User: The target is an MPN domain-containing protein from Gammaproteobacteria.

Target sequence: MYDYELTLPTAAKQILEKAAEILADTYLRGDTYANPDKVKEYLRFKLGGLERETFAVMLLDNQNRLIDYVELFYGTIDAASIYPREVVKLTLKENAAAVILAHNHPSGIAEPSQADKHITERLKQALALVDIRILDHIIIGEDSVSFAERGLL

Starting nanobody, numbered sequentially along the chain: QVQLVETGGGLVQPGGSLRLSCTASGFSISFYTTNWVRQAPGKGLEWLSSIMPIGGETLYADSVKGRFTISRDNAKNTLYLQMNSLQPDDTAVYFCAKSSSFGNIEDMNYWGQGTQVTVSS

Backbone model:
Amino acid sequence: MYDYELTLPTAAKQILEKAAEILADTYLRGDTYANPDKVKEYLRFKLGGLERETFAVMLLDNQNRLIDYVELFYGTIDAASIYPREVVKLTLKENAAAVILAHNHPSGIAEPSQADKHITERLKQALALVDIRILDHIIIGEDSVSFAERGLL
Amino acid sequence: QVQLVETGGGLVQPGGSLRLSCTASGFSISFYTTNWVRQAPGKGLEWLSSIMPIGGETLYADSVKGRFTISRDNAKNTLYLQMNSLQPDDTAVYFCAKSSSFGNIEDMNYWGQGTQVTVSS
Repeated sequence: MYDYELTLPTAAKQILEKAAEILADTYLRGDTYANPDKVKEYLRFKLGGLERETFAVMLLDNQNRLIDYVELFYGTIDAASIYPREVVKLTLKENAAAVILAHNHPSGIAEPSQADKHITERLKQALALVDIRILDHIIIGEDSVSFAERGLL
Repeated sequence: QVQLVETGGGLVQPGGSLRLSCTASGFSISFYTTNWVRQAPGKGLEWLSSIMPIGGETLYADSVKGRFTISRDNAKNTLYLQMNSLQPDDTAVYFCAKSSSFGNIEDMNYWGQGTQVTVSS
């Protein structure tokens, strides 16, 4: 039985969250592009094993340092549940210069869906209007998949 | 600066009600999970309730489900906890906290000072 529902965290989830905090403090408060494998590892610790689809944003400053990690939307990732307006508002409020988008596939299969591709393009267009770059969109399943590595940005 | 300030605690009789408020500054509560946690005398932290960003889905610990209601007013940047049917074992310091992730006390990195709730005859 998986223990990844929206409840109090298990001991395993608590350990993963502490590991993610260490990664962020050690590697991601500096240039996140210097550590692409650590970004994927961080996101795997944050989003791996969650049974509910969760859409998150890593907010980066103009030196690509992690400002904050935010789980912004929960539930099925599609045009009806992901609001570009809210992502834009968050990025402006936090003075982000760039973002890394992330979400998990509870099935474990990290292959991007058509809905994933569609929302990524919509967000890219919306954020571009306010001069905020999407550096990547990372899907966490059993593996992780990078849109940037797949040429999907 | 991120700041959270709880108010509304006090002395109440068993069966009574209180509404706690938590005013946030330095971040918008509409974009972050915000949480109520309590600490009874001599005990550890107990997560009570969370409200998710944006759509505002709410979650409750079994110990308070049906008696406590979390809500927020995004325009006032204020989180609320309505507490009904209070009993002596609800006596605690009540904290609000900001987190980036759902349901994890270790990711609650900004806390208010707490407000005392005492349920006694």

Advisor: Every structure and binding outcome here is a prediction from a modeled interface, not a measurement.

User: What happens with F31N, in the nanobody's CDR1?

Advisor: F31 rests against the target's L72, E86, K89 and L90. The change is predicted to impair binding. The variant has no reliable pose, but a small polar amide probably cannot cover the two leucines as a phenyl ring does.

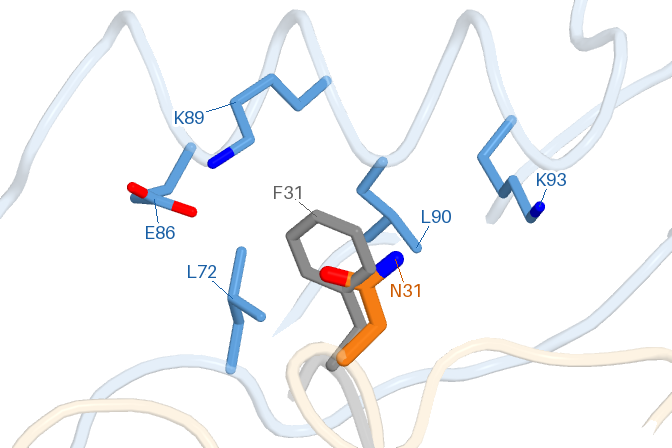
F31N is overlaid on the parent's pose near target L72, E86, K89 and L90, with the old side chain gray, the new one orange and target residues blue. Only one of the repeated predictions is pictured each time, with dashes for its possible hydrogen bonds; the text follows the consensus of the predictions, so the two can differ.

User: And Y32Q next door?

Advisor: Y32 lies against target V70 and hydrogen-bonds to D68 and E94. This variant is expected to be a weaker binder, and its placement is uncertain. Glutamine can also form hydrogen bonds, so what it lacks may be the ring's reach and flat surface.

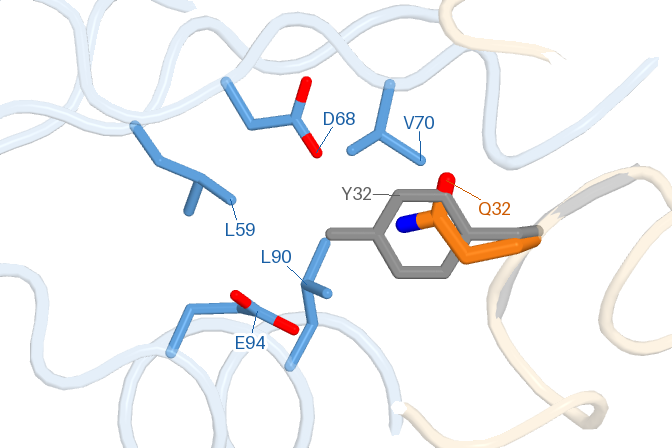
Y32Q is laid onto the parent's pose beside target D68, V70 and E94.

User: What does S100H do in CDR3?

Advisor: S100 touches target Y69 and makes a backbone-to-backbone hydrogen bond with E71. Histidine is predicted to be harmful. No dependable pose emerges, though its ring may be too bulky where the backbones run so close.

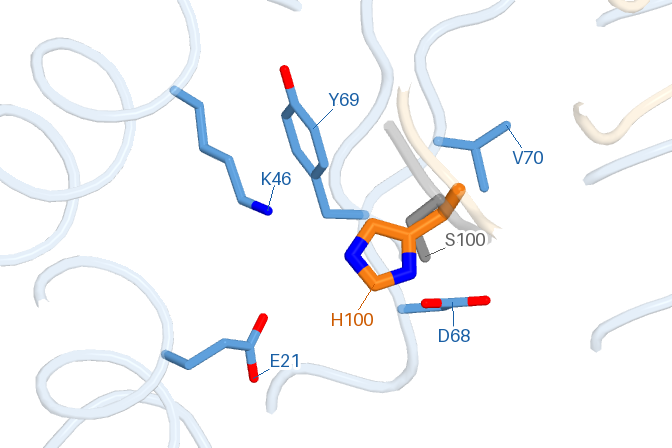
S100H is shown with target D68, Y69 and V70.

User: How about S100N?

Advisor: Replacing that same serine, next to target Y69 and E71, with asparagine is predicted to improve binding. N100 keeps the backbone bond to E71 and adds hydrogen bonds to D68 and the backbone of Y69. Its compact amide seems well matched to the polar groups along this strand. S100N joins the parent sequence, on which the next change is made.

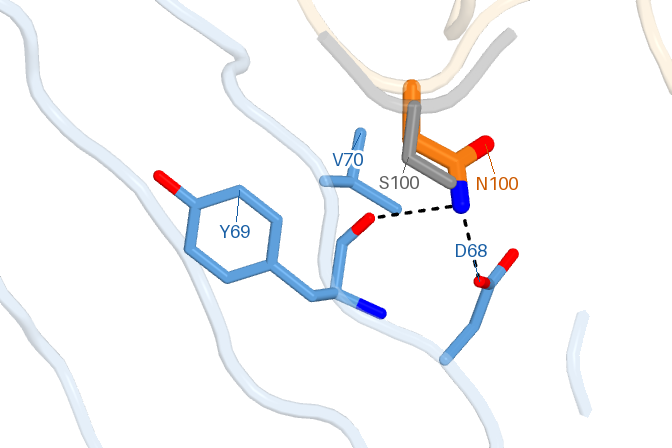
S100N appears alongside target D68, Y69 and V70.

User: What comes of S101Y?

Advisor: S101 sits against target E71. Tyrosine is predicted to diminish binding sharply, so the serine stays. The variant cannot be placed reliably; a large ring plausibly crowds the neighboring backbone pairing.

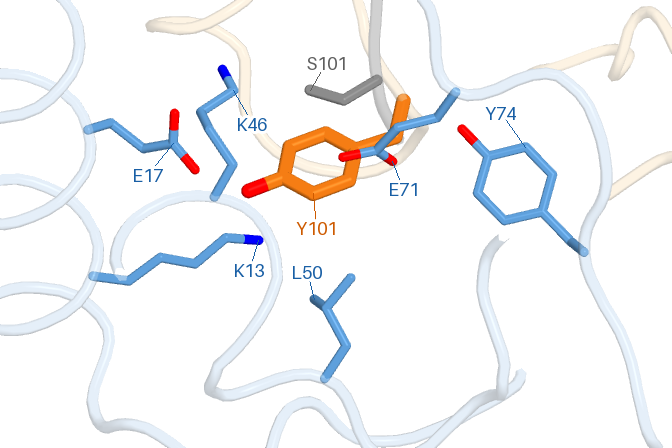
S101Y is superimposed on the parent's pose near target K46, L50, E71 and Y74.

User: And I105D, further along CDR3?

Advisor: I105 has no consistent contact with the target. The variant is predicted to bind far worse. It has no trustworthy pose, and the contacts do not explain the loss. One possibility is that isoleucine supports the loop's shape in a way a charged residue cannot.

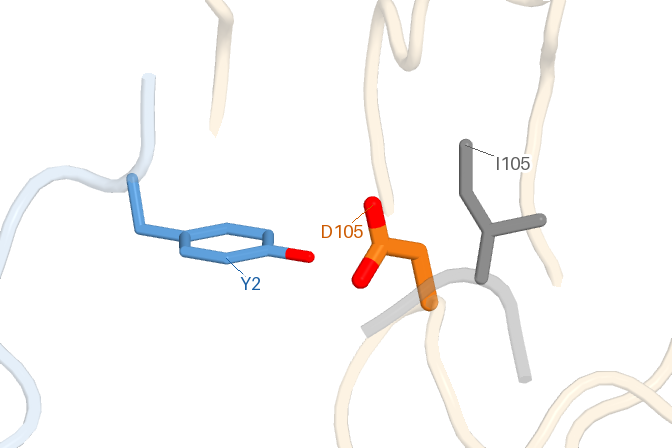
I105D is overlaid on the parent's pose with target Y2.

User: Back in CDR1, what about F31T?

Advisor: In the current parent sequence, F31 contacts target L72, K89 and L90. Threonine is predicted to impair binding and leaves the pose unresolved. Like asparagine, it is probably too small and polar for this largely nonpolar patch.

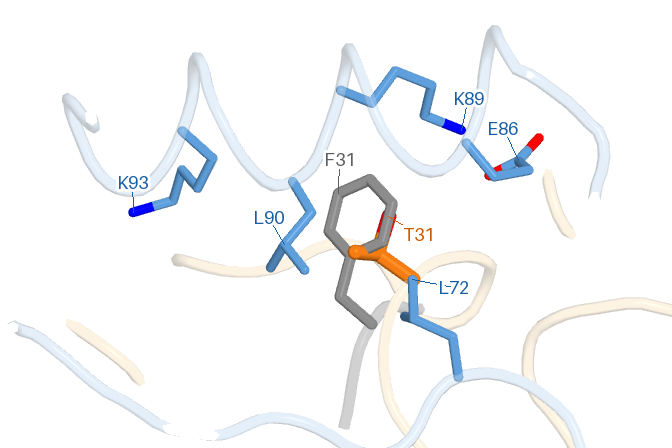
F31T is shown among target L72, K89 and L90.

User: How does I54G fare in CDR2?

Advisor: I54 nestles against target L72, F73 and E86. The glycine variant is expected to be a much weaker binder. Its pose is uncertain, but removing the side chain presumably gives up hydrophobic contact and loosens the loop.

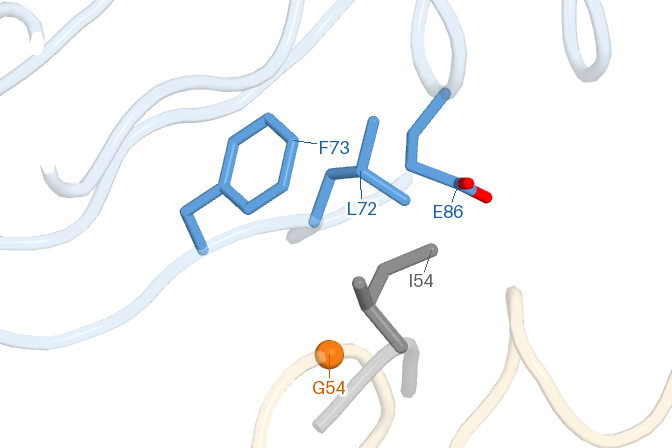
I54G is drawn with target L72, F73 and E86.

User: What about T33V?

Advisor: T33, in CDR1, only grazes target Y74. Valine is predicted to be harmful, and no reliable pose results. So faint a contact explains little, though the similar size of the two residues suggests that the hydroxyl matters.

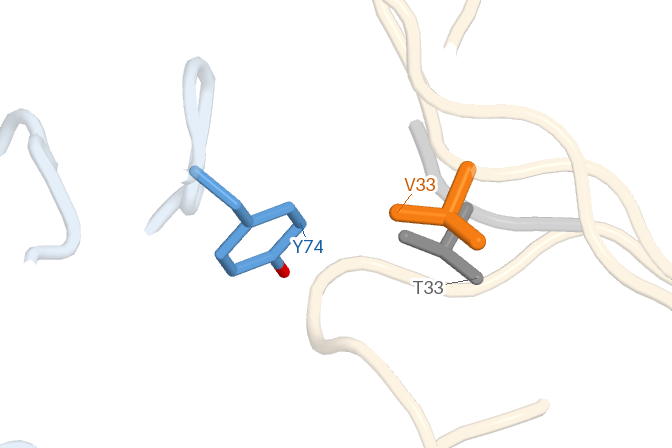
T33V appears beside target Y74.

User: What is the effect of L59H in CDR2?

Advisor: The nanobody's L59 makes no lasting target contact. This variant is predicted to bind worse. H59 just brushes target Y2 and R52. Elsewhere, nanobody I54 gains a backbone hydrogen bond with target L72 but loses E86, and nanobody P53 loses target Y74, suggesting that CDR2 sits less snugly.

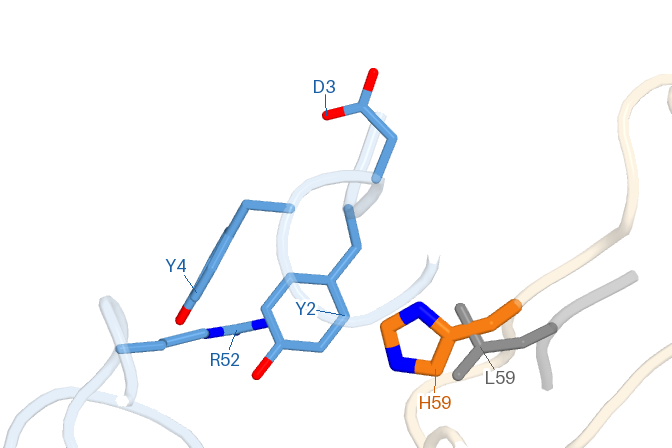
L59H is shown near target Y2 and R52.

User: And N104D in CDR3?

Advisor: N104 leans on target K13. Aspartate is predicted to diminish binding. D104 merely skims target Y2, and nanobody E106 loses its hydrogen bond to target Q14. Despite the nearby lysine, another negative charge may be unwelcome in an already acidic loop close to target E17.

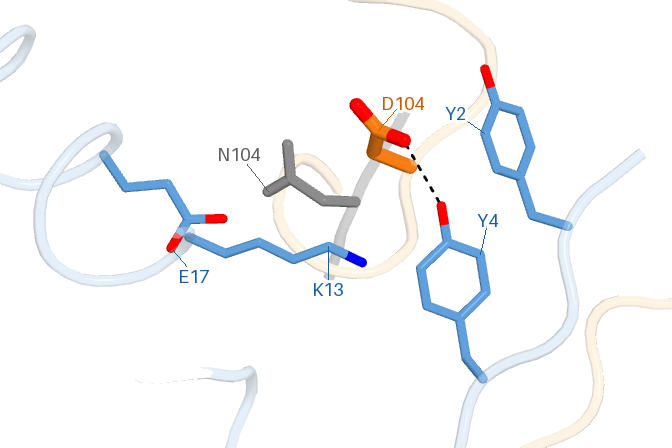
N104D is pictured with target Y2, K13 and E17.

User: What does G55E do in CDR2?

Advisor: G55 has no stable contact with the target. Glutamate is predicted to boost binding. E55 lies against target Y83 and hydrogen-bonds to it, reaching a residue that glycine cannot. That apparently outweighs a lost backbone hydrogen bond from nanobody F102 to target Y74, and nanobody D62 approaching the like-charged target D3. The parent sequence now carries G55E and S100N.

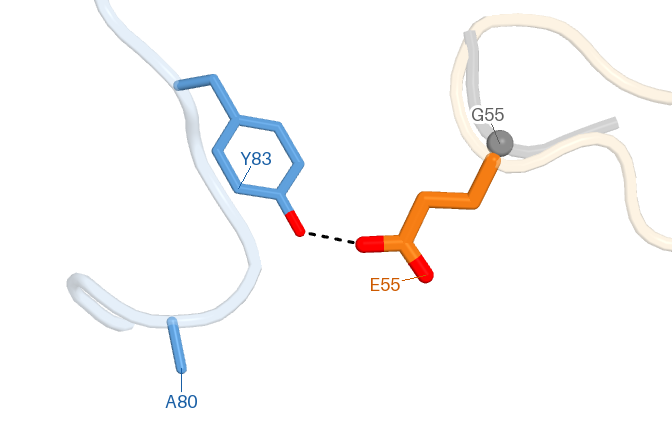
G55E is shown next to target A80 and Y83.

User: On that background, what about I54P?

Advisor: I54 now touches target L72, F73, Y83 and E86. Proline is predicted to impair binding severely, with no dependable pose. It likely fills less of this site than isoleucine and may also distort the backbone.

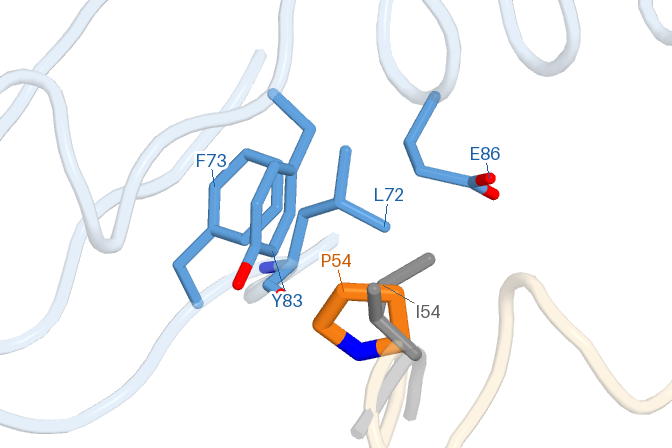
I54P is drawn among target L72, F73, Y83 and E86.

User: And I54Y?

Advisor: The same isoleucine contacts, target L72, F73, Y83 and E86, are at stake. This variant is predicted to bind far worse, and its placement is unresolved. Taken with glycine and proline, tyrosine suggests a site that needs isoleucine's particular shape, for which extra bulk is no substitute.

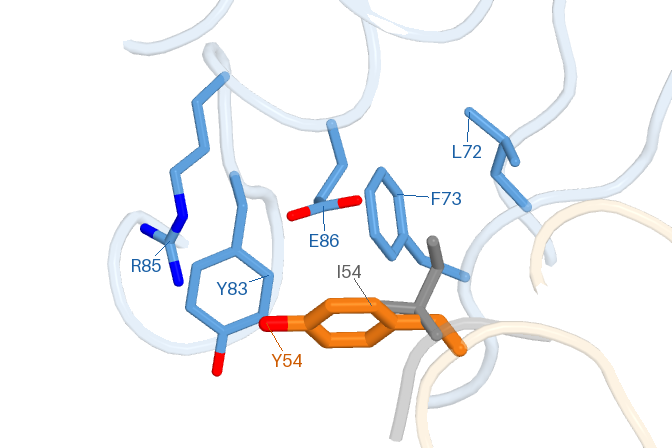
I54Y appears with target L72, F73, Y83, R85 and E86.

User: How does F102L turn out in CDR3?

Advisor: F102 rests on target L6 and Y74. Leucine is predicted to be helpful. The pose shifts, and L102 keeps the Y74 contact while its backbone hydrogen-bonds to that residue. Nanobody W47 loses target T7, but nanobody D62 no longer sits near target D3. The smaller hydrophobic side chain may let the nanobody settle more comfortably. F102L is carried forward.

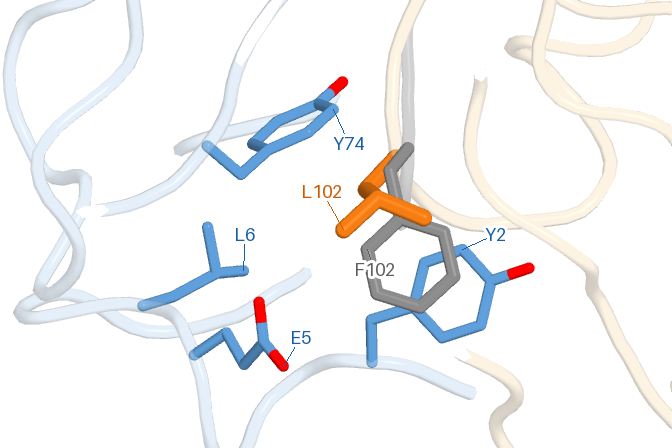
F102L is shown with target Y2, L6 and Y74.

User: What about N104V?

Advisor: In this parent sequence, N104 contacts target Q14. The valine variant is expected to be a stronger binder. V104 lies against both K13 and Q14, and the backbone of nanobody L102 gains a hydrogen bond to target E71. Valine probably suits the nonpolar stems of lysine and glutamine better than asparagine or aspartate does. N104V enters the parent sequence.

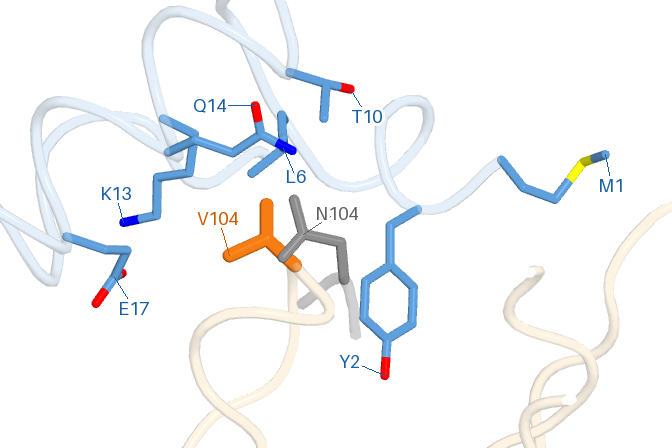
N104V is pictured near target K13, Q14 and E17.

User: What happens with S101H?

Advisor: S101 still sits against target E71. Histidine is predicted to be very harmful. H101 touches target L50 and E71 and hydrogen-bonds to E71, while nanobody Y32 gains a bond to target D68. However, nanobody N100 and L102 lose their backbone bonds to E71, and W47 loses its packing against target Y2. As with tyrosine, bulk here may pry the loop off the strand, costing more than the new contacts return.

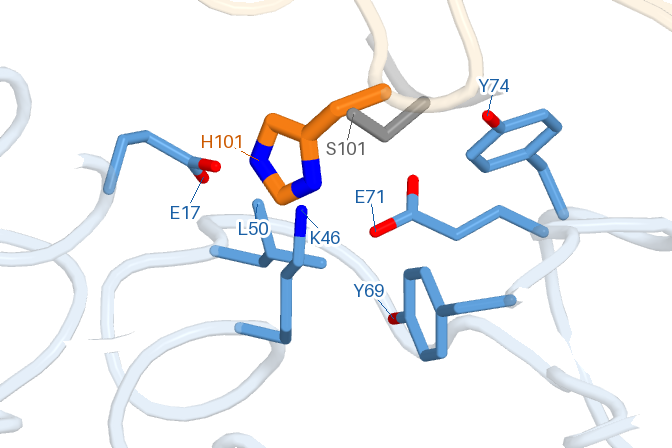
S101H is drawn with target L50, Y69 and E71.

User: And Y32G in CDR1?

Advisor: Y32 contacts target V70 and hydrogen-bonds to E94. Glycine is predicted to diminish binding greatly. G32 holds no steady contact and the pose shifts: nanobody V104 and E106 pick up target E17 and K18, respectively, while W47 loses target Y2. Together with the glutamine variant, this suggests that the tyrosine anchors CDR1.

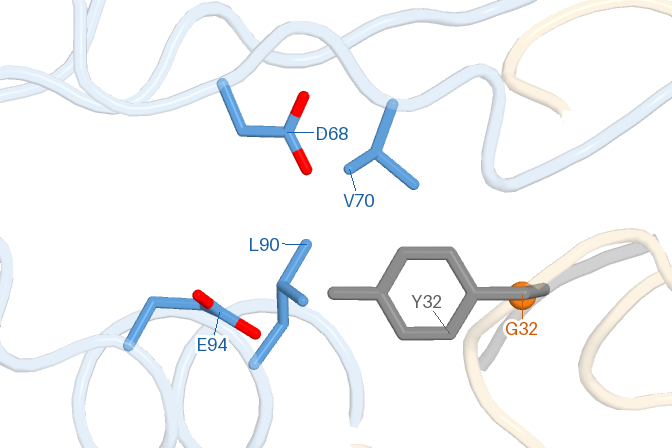
Y32G is shown beside target D68, V70 and E94.

User: Which design comes out best overall?

Advisor: The one combining G55E, S100N, F102L and N104V. It is predicted to bind far better than the starting nanobody, and its interface is modeled with confidence.

Final sequence: QVQLVETGGGLVQPGGSLRLSCTASGFSISFYTTNWVRQAPGKGLEWLSSIMPIEGETLYADSVKGRFTISRDNAKNTLYLQMNSLQPDDTAVYFCAKSNSLGVIEDMNYWGQGTQVTVSS

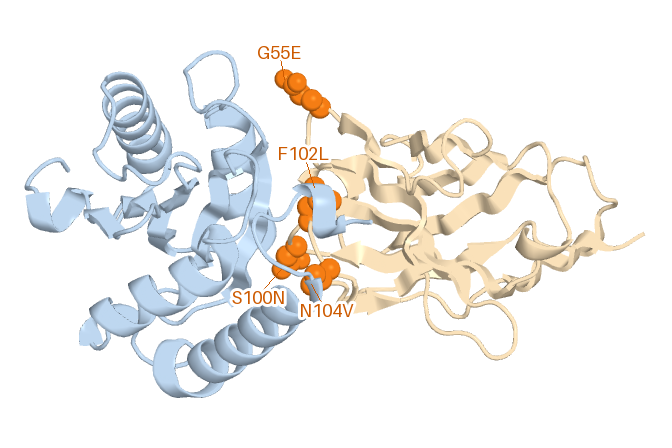
The whole final complex shows the target in pale blue, the nanobody in pale orange and the side chains that differ from the start as orange spheres.

User: What does this target want from a binder?

Advisor: The predictions favor a binder that lies closely along the target strand from D68 to Y74. In CDR3, that means a compact amide at 100 to hydrogen-bond with target D68 and Y69, a small serine at 101 that leaves room for backbone bonds to E71, and leucine at 102 against Y74. A small hydrophobic residue at 104 suits the target helix at K13 and Q14.

In CDR1, they favor aromatic rings: F31 over target L72, K89 and L90, and Y32 reaching V70 and E94. In CDR2, they favor isoleucine at 54 against target L72, F73, Y83 and E86, with glutamate at 55 engaging Y83. Nanobody E57 and D107 form modeled salt bridges with target R52 and K46, though no variant tests them.

The predictions argue against rings at nanobody positions 100 and 101, smaller nonaromatic residues at 31 and 32, glycine, proline or tyrosine at 54, and aspartate at 104. They also favor keeping T33, L59 and I105, which shows that a residue with little target contact is not necessarily free to change.